A binder at this site has to cover greasy phenylalanine and leucine side chains while accommodating the acidic and polar groups around them. The target is an EfeO-type cupredoxin-like domain-containing protein from Azospirillum, and the binder is a nanobody. Every structure and every statement about binding here comes from computation, not measurement.

Target sequence: MIQRPATLLTPSILAFTLLLAGCGAGTDLAQRPPPGYVGDVAARVSAVDWAQARPVTVQLDEFQFQPDRLAFERGTPYRLTLENRGTVAHTFTSEGFFKAIAVRRVTTAQGAVETPALVNLEIPAGQTDVVEFVPVEAGTYDLACHEPLHSSFGMTGTITVR

Starting nanobody: QVQLVESGGGLVQAGGSLRLSCAASGSNISNAVMGWYRQAPGKQRELVAAINPDDITIYADSVKGRFTISRDNAKNTVYLQMNSLKPGDTAVYYCNLRQKEGGVNFAYWGQGTQVTVSS

The two are predicted to dock like this:
């Protein structure tokens, strides 16, 4: 009398490879976060009411974020709009912050993608990116533009998650 | 209190040169990011050149090799040397002073000086 336990093999989650030249939001990012990123992204994203997402706008130009001090509350859904009003490309880059949030969606000129792992957001001149996310880990995180020399011109800021 | 006064604009033939000056008062340029911007008719204002307190410079691609930003901290003045001028350089040129103090970004603009490059 031999019983085999029924093993439910869940279908593999379709993995999207991040294929970005340099530093930018991918269109093919995998749904599984790398080490150091917050987990349970799908559950955290589905647990909030996106009709209640708080709009936040940051303008980028040569050489600033406006505002350059951002504050977010854990568990609250946000819609962050990044408007590049400058004449050159800029990035919105915060390694610690990107690891501390559950991302629903990133919308760029190339379209929208769901990603658990932002590395960098490059915003070309005159274009806009939108990030929908839920902050998860409290802390204070550095913000900078990673275009060459832009941080030397003062293109820096801070992001606080409470 | 901060004032920026541009001078040195005018009419010049293509291939010619101009030197713009921006005299600052009410703030010390040695601790600021100084910039030159330009706005042509029907276009948005664009960065031309900038210089930071450590004398690091940035130029728009369209002016690299032709324009040079510099400053004289003793005269509290920033300059734009414009060589090999083209009709496409025709614009109002604005001086800009930017500084952070106490976590607040301040930006000041001059009134602008017209540069016209004839063919």
């Amino acid at each position: 009398m031999i019983q085999r336990p029924a093993t439910l093999l869940t279908p593999s989650i379709l993995a999207f490879t991040l294929l970005l030249a340099g530093c930018g939001a991918g269109t093919d990012l995998a749904q599984r976060p790398p080490p150091g990123y917050v987990g349970d992204v799908a559950a955290r994203v589905s647990a909030v009411d996106w009709a209640q997402a708080r709009p936040v706008t940051v303008q980028l130009d040569e050489f600033q974020f406006q505002p350059d001090r951002l504050a977010f509350e854990r568990g609250t859904p946000y819609r962050l709009t990044l408007e590049n009003r400058g004449t050159v490309a800029h990035t919105f880059t915060s390694e610690g912050f990107f690891k501390a949030i559950a991302v629903r969606r990133v919308t760029t000129a190339q379209g929208a993608v769901e990603t658990p792992a932002l590395v960098n957001l490059e915003i070309p001149a005159g274009q806009t990116d939108v990030v929908e996310f839920v902050p998860v880990e409290a802390g204070t995180y550095d913000l900078a533009c990673h275009e060459p020399l832009h941080s030397s011109f003062g293109m820096t800021g801070t992001i606080t998650v409470r | 209190q901060v004032q920026l006064v541009e001078s040195g604009g005018g009419l010049v033939q293509a291939g010619g040169s101009l030197r713009l000056s921006c005299a600052a008062s009410g703030s010390n340029i040695s601790n600021a990011v100084m910039g030159w911007y330009r706005q042509a008719p029907g276009k948005q204002r664009e960065l031309v050149a900038a210089i930071n307190p450590d004398d690091i410079t940035i130029y728009a691609d369209s002016v690299k090799g032709r324009f040079t930003i510099s400053r004289d901290n003793a005269k509290n003045t920033v300059y734009l040397q414009m060589n090999s001028l083209k009709p496409g350089d025709t614009a109002v040129y604005y001086c800009n002073l930017r500084q952070k103090e106490g976590g607040v970004n301040f930006a000041y603009w001059g009134q602008g000086t017209q540069v016209t490059v004839s063919s």

Residues are numbered sequentially along each chain, without an antibody numbering scheme. At the start, binder V33, A50, N52, I56 and I58 gather around target F153, which lies in a helix, while CDR3 reaches target D68. Each variant is compared with the parent sequence, the best design up to that point.

The first replacement is R98E, at a CDR3 arginine that only grazes target D61, E62 and Q64. The modeled complex suggests that it loosens binding. No reliable pose emerges, but the new carboxylate is plausibly repelled by the target's acids.

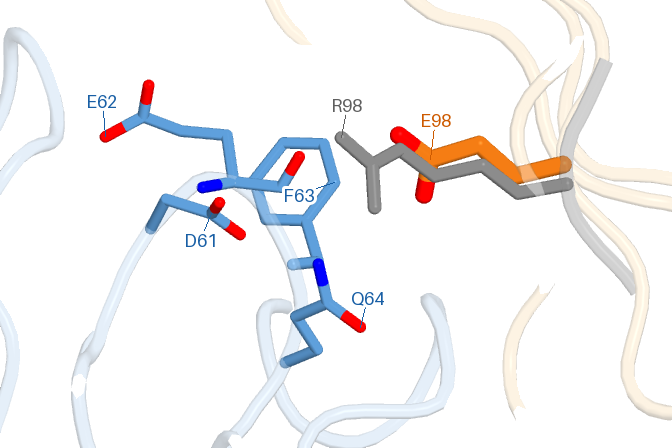
R98E near target D61, E62, F63 and Q64, with the old side chain gray, the new one orange and target residues blue. Each close-up shows one of several predicted models, with close polar atoms joined by dashes; the text counts only contacts that most of the models share.

I56V comes with G103L. In CDR2, I56 rests against target L149 and F153, while G103 in CDR3 skims target D68 and R69. With both built in, the target is predicted to find the binder an unchanged partner. V56 keeps the same neighbors, and L103 leans on R69 to no evident benefit.

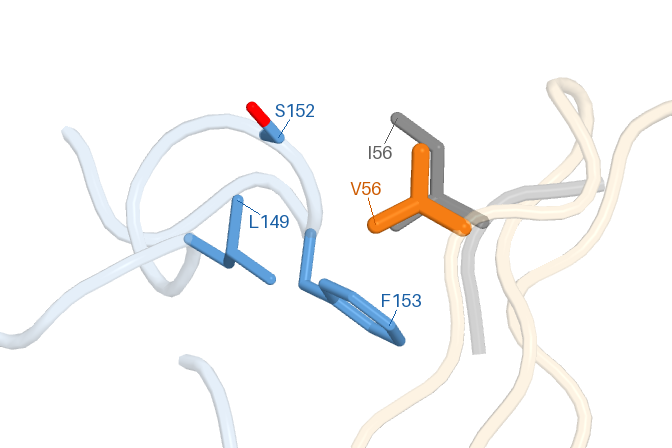
I56V beside target L149, S152 and F153.

I51L alters a CDR2 residue that scarcely meets target F153. Predicted affinity is essentially unaltered. Leucine is just as peripheral, which probably explains the indifference.

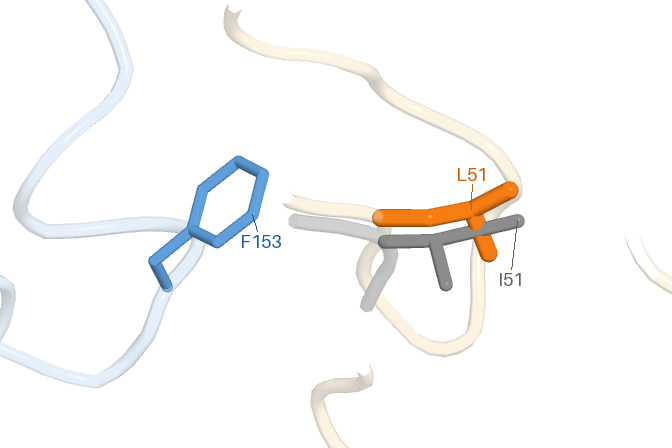
I51L with target F153.

The next variant combines I58Y and N105F. In CDR2, I58 lies against target F63, L149 and F153, and in CDR3, N105 hydrogen-bonds to target D68. For modeled binding, the pair is detrimental. The complex cannot be placed with confidence. Tyrosine may crowd the hydrophobic patch, and phenylalanine cannot make asparagine's hydrogen bond, so either could be responsible.

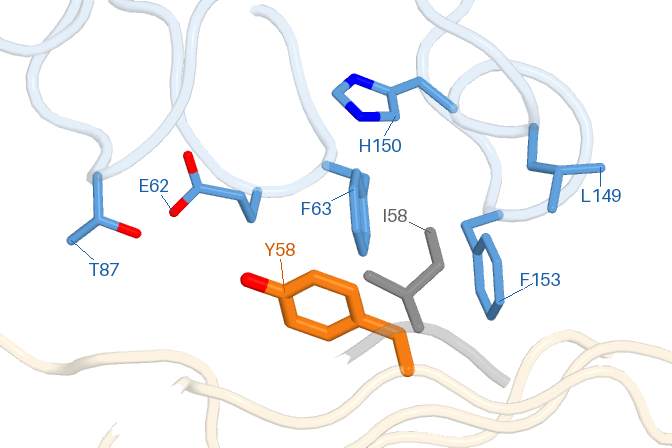
I58Y among target E62, F63, T87, L149, H150 and F153.

I56V returns, at the residue touching target L149 and F153, now with G102Y at a CDR3 glycine that has no steady contact. Predicted binding persists about unchanged. Valine again preserves the packing, and the tyrosine finds no lasting partner.

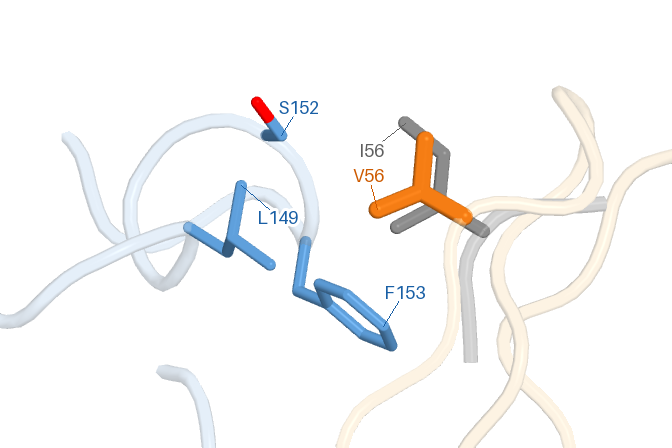
I56V with target L149, S152 and F153.

I56D and R98P replace that same isoleucine and the arginine grazing target D61, E62 and Q64. Together they are predicted to leave affinity much as it is. D56 only brushes target S152 and F153, and P98 makes no steady contact. Both original side chains seem dispensable here, so the trouble with R98E probably lies in the added acid.

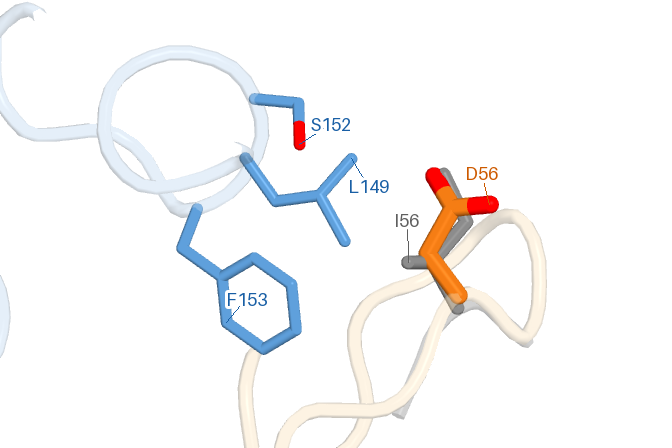
I56D near target L149, S152 and F153.

G102D and A107N change CDR3 residues with no persistent target contact. The modeled complex suggests that the pair tightens binding, and it becomes the parent sequence. Neither new residue settles against the target, so contacts do not explain the gain, and neither can be credited alone.

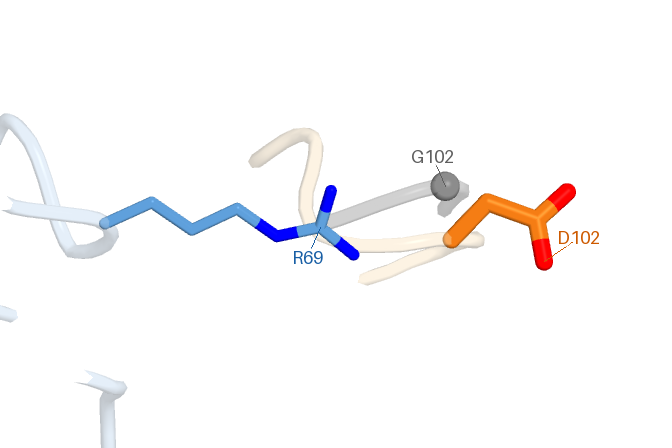
G102D with target R69, the old binder laid onto the new pose.

I58L rearranges the side chain lying against target F63, L149 and F153. With this replacement, the target is expected to find the binder a tighter partner, and L58 is carried forward. Leucine packs against L149 and F153, though not F63 in this model, and binder N105 gains a hydrogen bond to target Q64. Moving the branch away from the backbone may let the binder seat more comfortably.

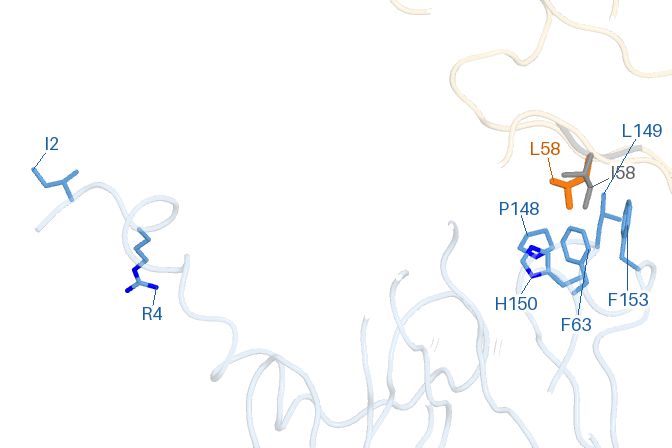
I58L among target I2, R4, F63, P148, L149, H150 and F153.

I51V and T57I alter the fringe of CDR2, where I51 grazes target F153 and T57 grazes L149 and F153. Predicted affinity is compromised. Both new residues remain marginal, and binder N105 loses a hydrogen bond that it makes to target Q66 in the parent sequence. The local contacts offer no clear cause.

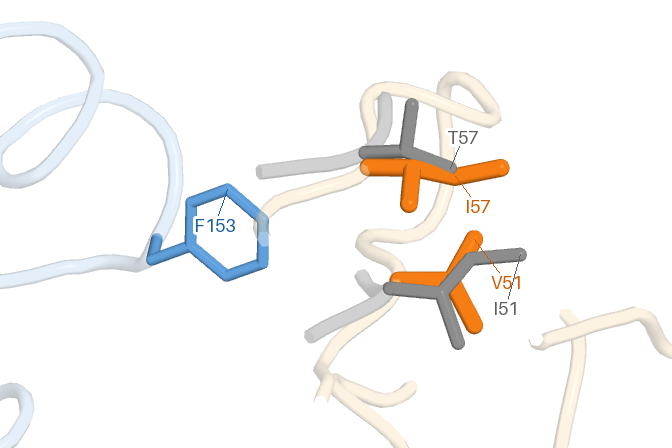
T57I and I51V with target F153.

I51F is paired with I56T. I51 hardly reaches target F153, and I56 now rests on target L149. The combination is computed to be detrimental to binding. F51 stays peripheral and T56 touches L149 and F153, but binder L58 loses its packing against L149. The replacements may shift CDR2, though their effects cannot be separated.

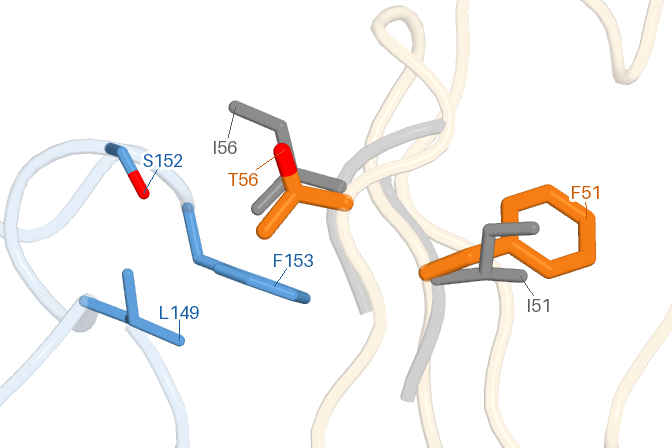
I56T and I51F near target L149, S152 and F153.

N52L accompanies I56S. In CDR2, N52 hydrogen-bonds to the backbone of target S152 and lies against F153, while I56 touches target L149. For this variant, predicted binding deteriorates sharply. No dependable pose is found. Since position 56 tolerates even aspartate in an earlier variant, suspicion falls on leucine, whose side chain cannot hydrogen-bond.

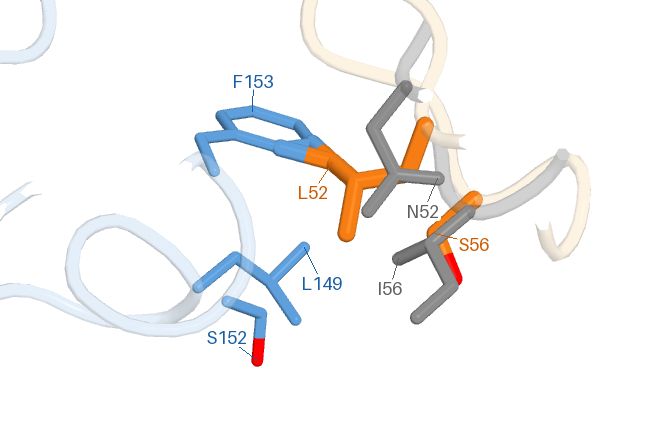
N52L and I56S beside target L149, S152 and F153.

A50G and N52S shorten CDR2 side chains. A50 sits against target F63 and F153, and N52 supplies the bond to the target S152 backbone. The pair severely compromises predicted affinity. G50 loses F63 and only skims F153, while S52 retains F153 but lacks the hydrogen bond. Binder L47 gains contact with F63, apparently too little to compensate. Lost packing and the lost bond may both contribute.

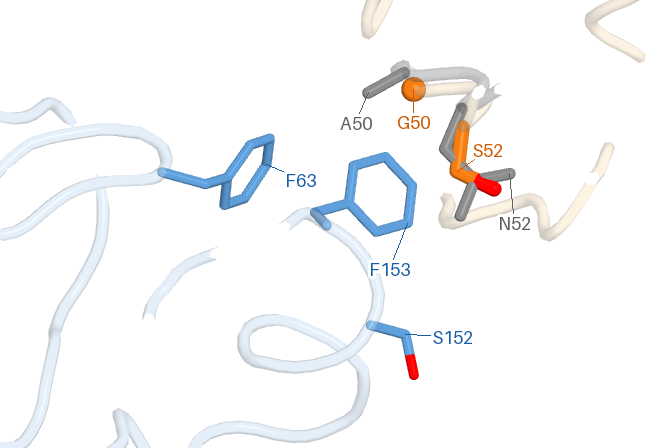
N52S and A50G with target F63, S152 and F153.

R98N replaces an arginine that, in the current parent sequence, forms a salt bridge with target D61, packs against E62 and hydrogen-bonds to its backbone. The model suggests little change in binding. N98 barely reaches E62, and binder N105 loses its bond to target Q66. These polar contacts seem to add little, perhaps because water competes for them.

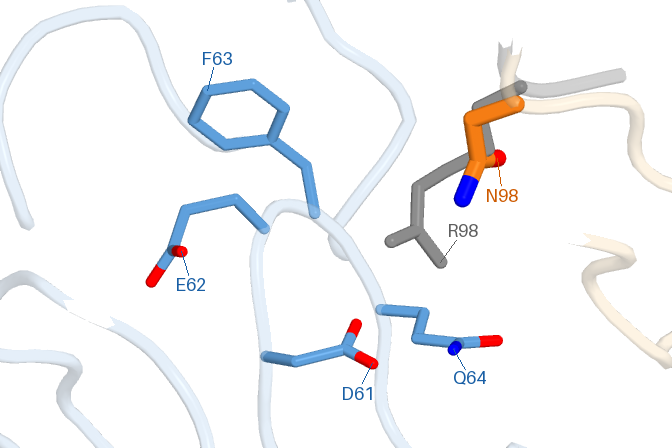
R98N near target D61, E62, F63 and Q64.

V33I comes with F106Y. In CDR1, V33 now packs against target F63 and F153, whereas F106 in CDR3 has no steady contact. With both in place, the target is predicted to find the binder a tighter partner, and the pair enters the parent sequence. I33 touches the same rings, Y106 remains unengaged, and the bond from binder N105 to target Q66 disappears. Isoleucine may fill the space better, but no variant isolates it.

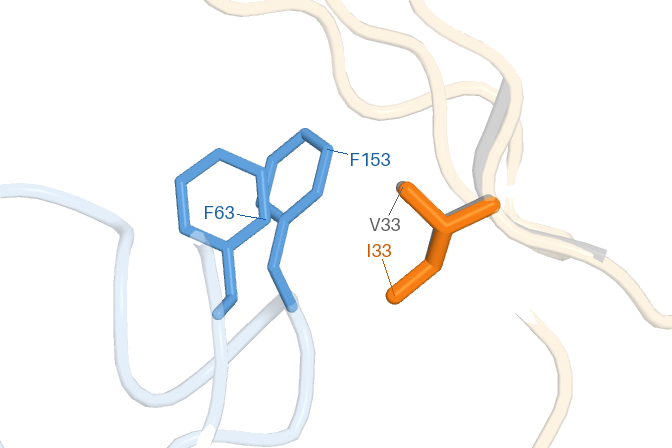
V33I against target F63 and F153.

A50E replaces the alanine tucked against target F63 and F153. Predicted affinity is heavily compromised. E50 still touches both rings, but binder I33 loses F63, and binder Y37 and L47 lose target T87. Binder Y37 and R98 gain hydrogen bonds to the target backbone, and binder I56 gains contact with F153. These probably cannot repay the cost of burying a larger, charged group against aromatic rings.

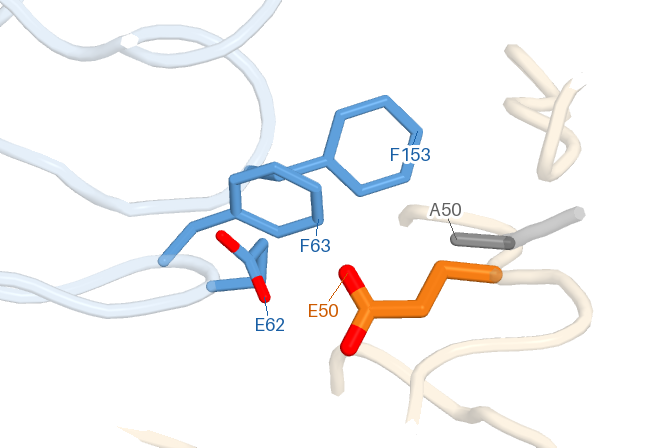
A50E beside target E62, F63 and F153.

The best design carries V33I, I58L, G102D, F106Y and A107N. It is predicted to bind far better than the starting nanobody, with moderate confidence in the modeled interface.

Final sequence: QVQLVESGGGLVQAGGSLRLSCAASGSNISNAIMGWYRQAPGKQRELVAAINPDDITLYADSVKGRFTISRDNAKNTVYLQMNSLKPGDTAVYYCNLRQKEDGVNYNYWGQGTQVTVSS

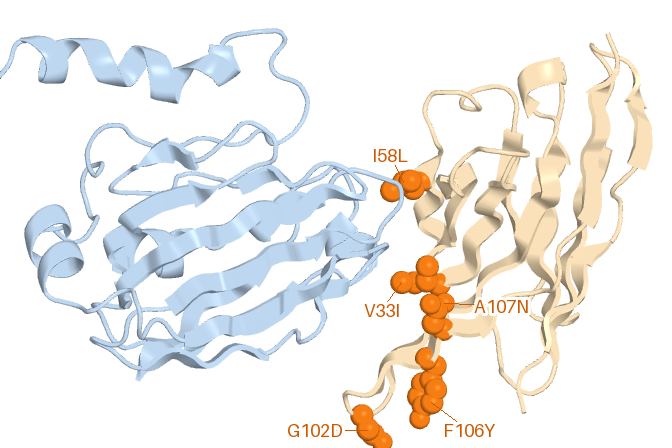
The final complex, with the target pale blue, the binder pale orange and side chains that differ from the start as orange spheres.

The predictions favor a close aliphatic fit around target F63, L149 and F153. On the binder, that means alanine at 50, isoleucine or valine at 33, and leucine at 58, which touches all three in the final model. Asparagine at 52 is favored for its bond to the target S152 backbone. Around this core, framework Y37 and L47 meet target T87, K100 pairs with target D68, and N105 bonds to target Q64, though no variant tests these side chains individually. Position 56 appears permissive, and position 98 accepts uncharged residues. D102, Y106 and N107 are worth retaining, although contacts do not explain their role. The predictions argue against glutamate at 50 or 98 and, less firmly because the evidence comes from paired replacements, against glycine at 50, losing N52, or placing aromatics at 51, 58 or 105.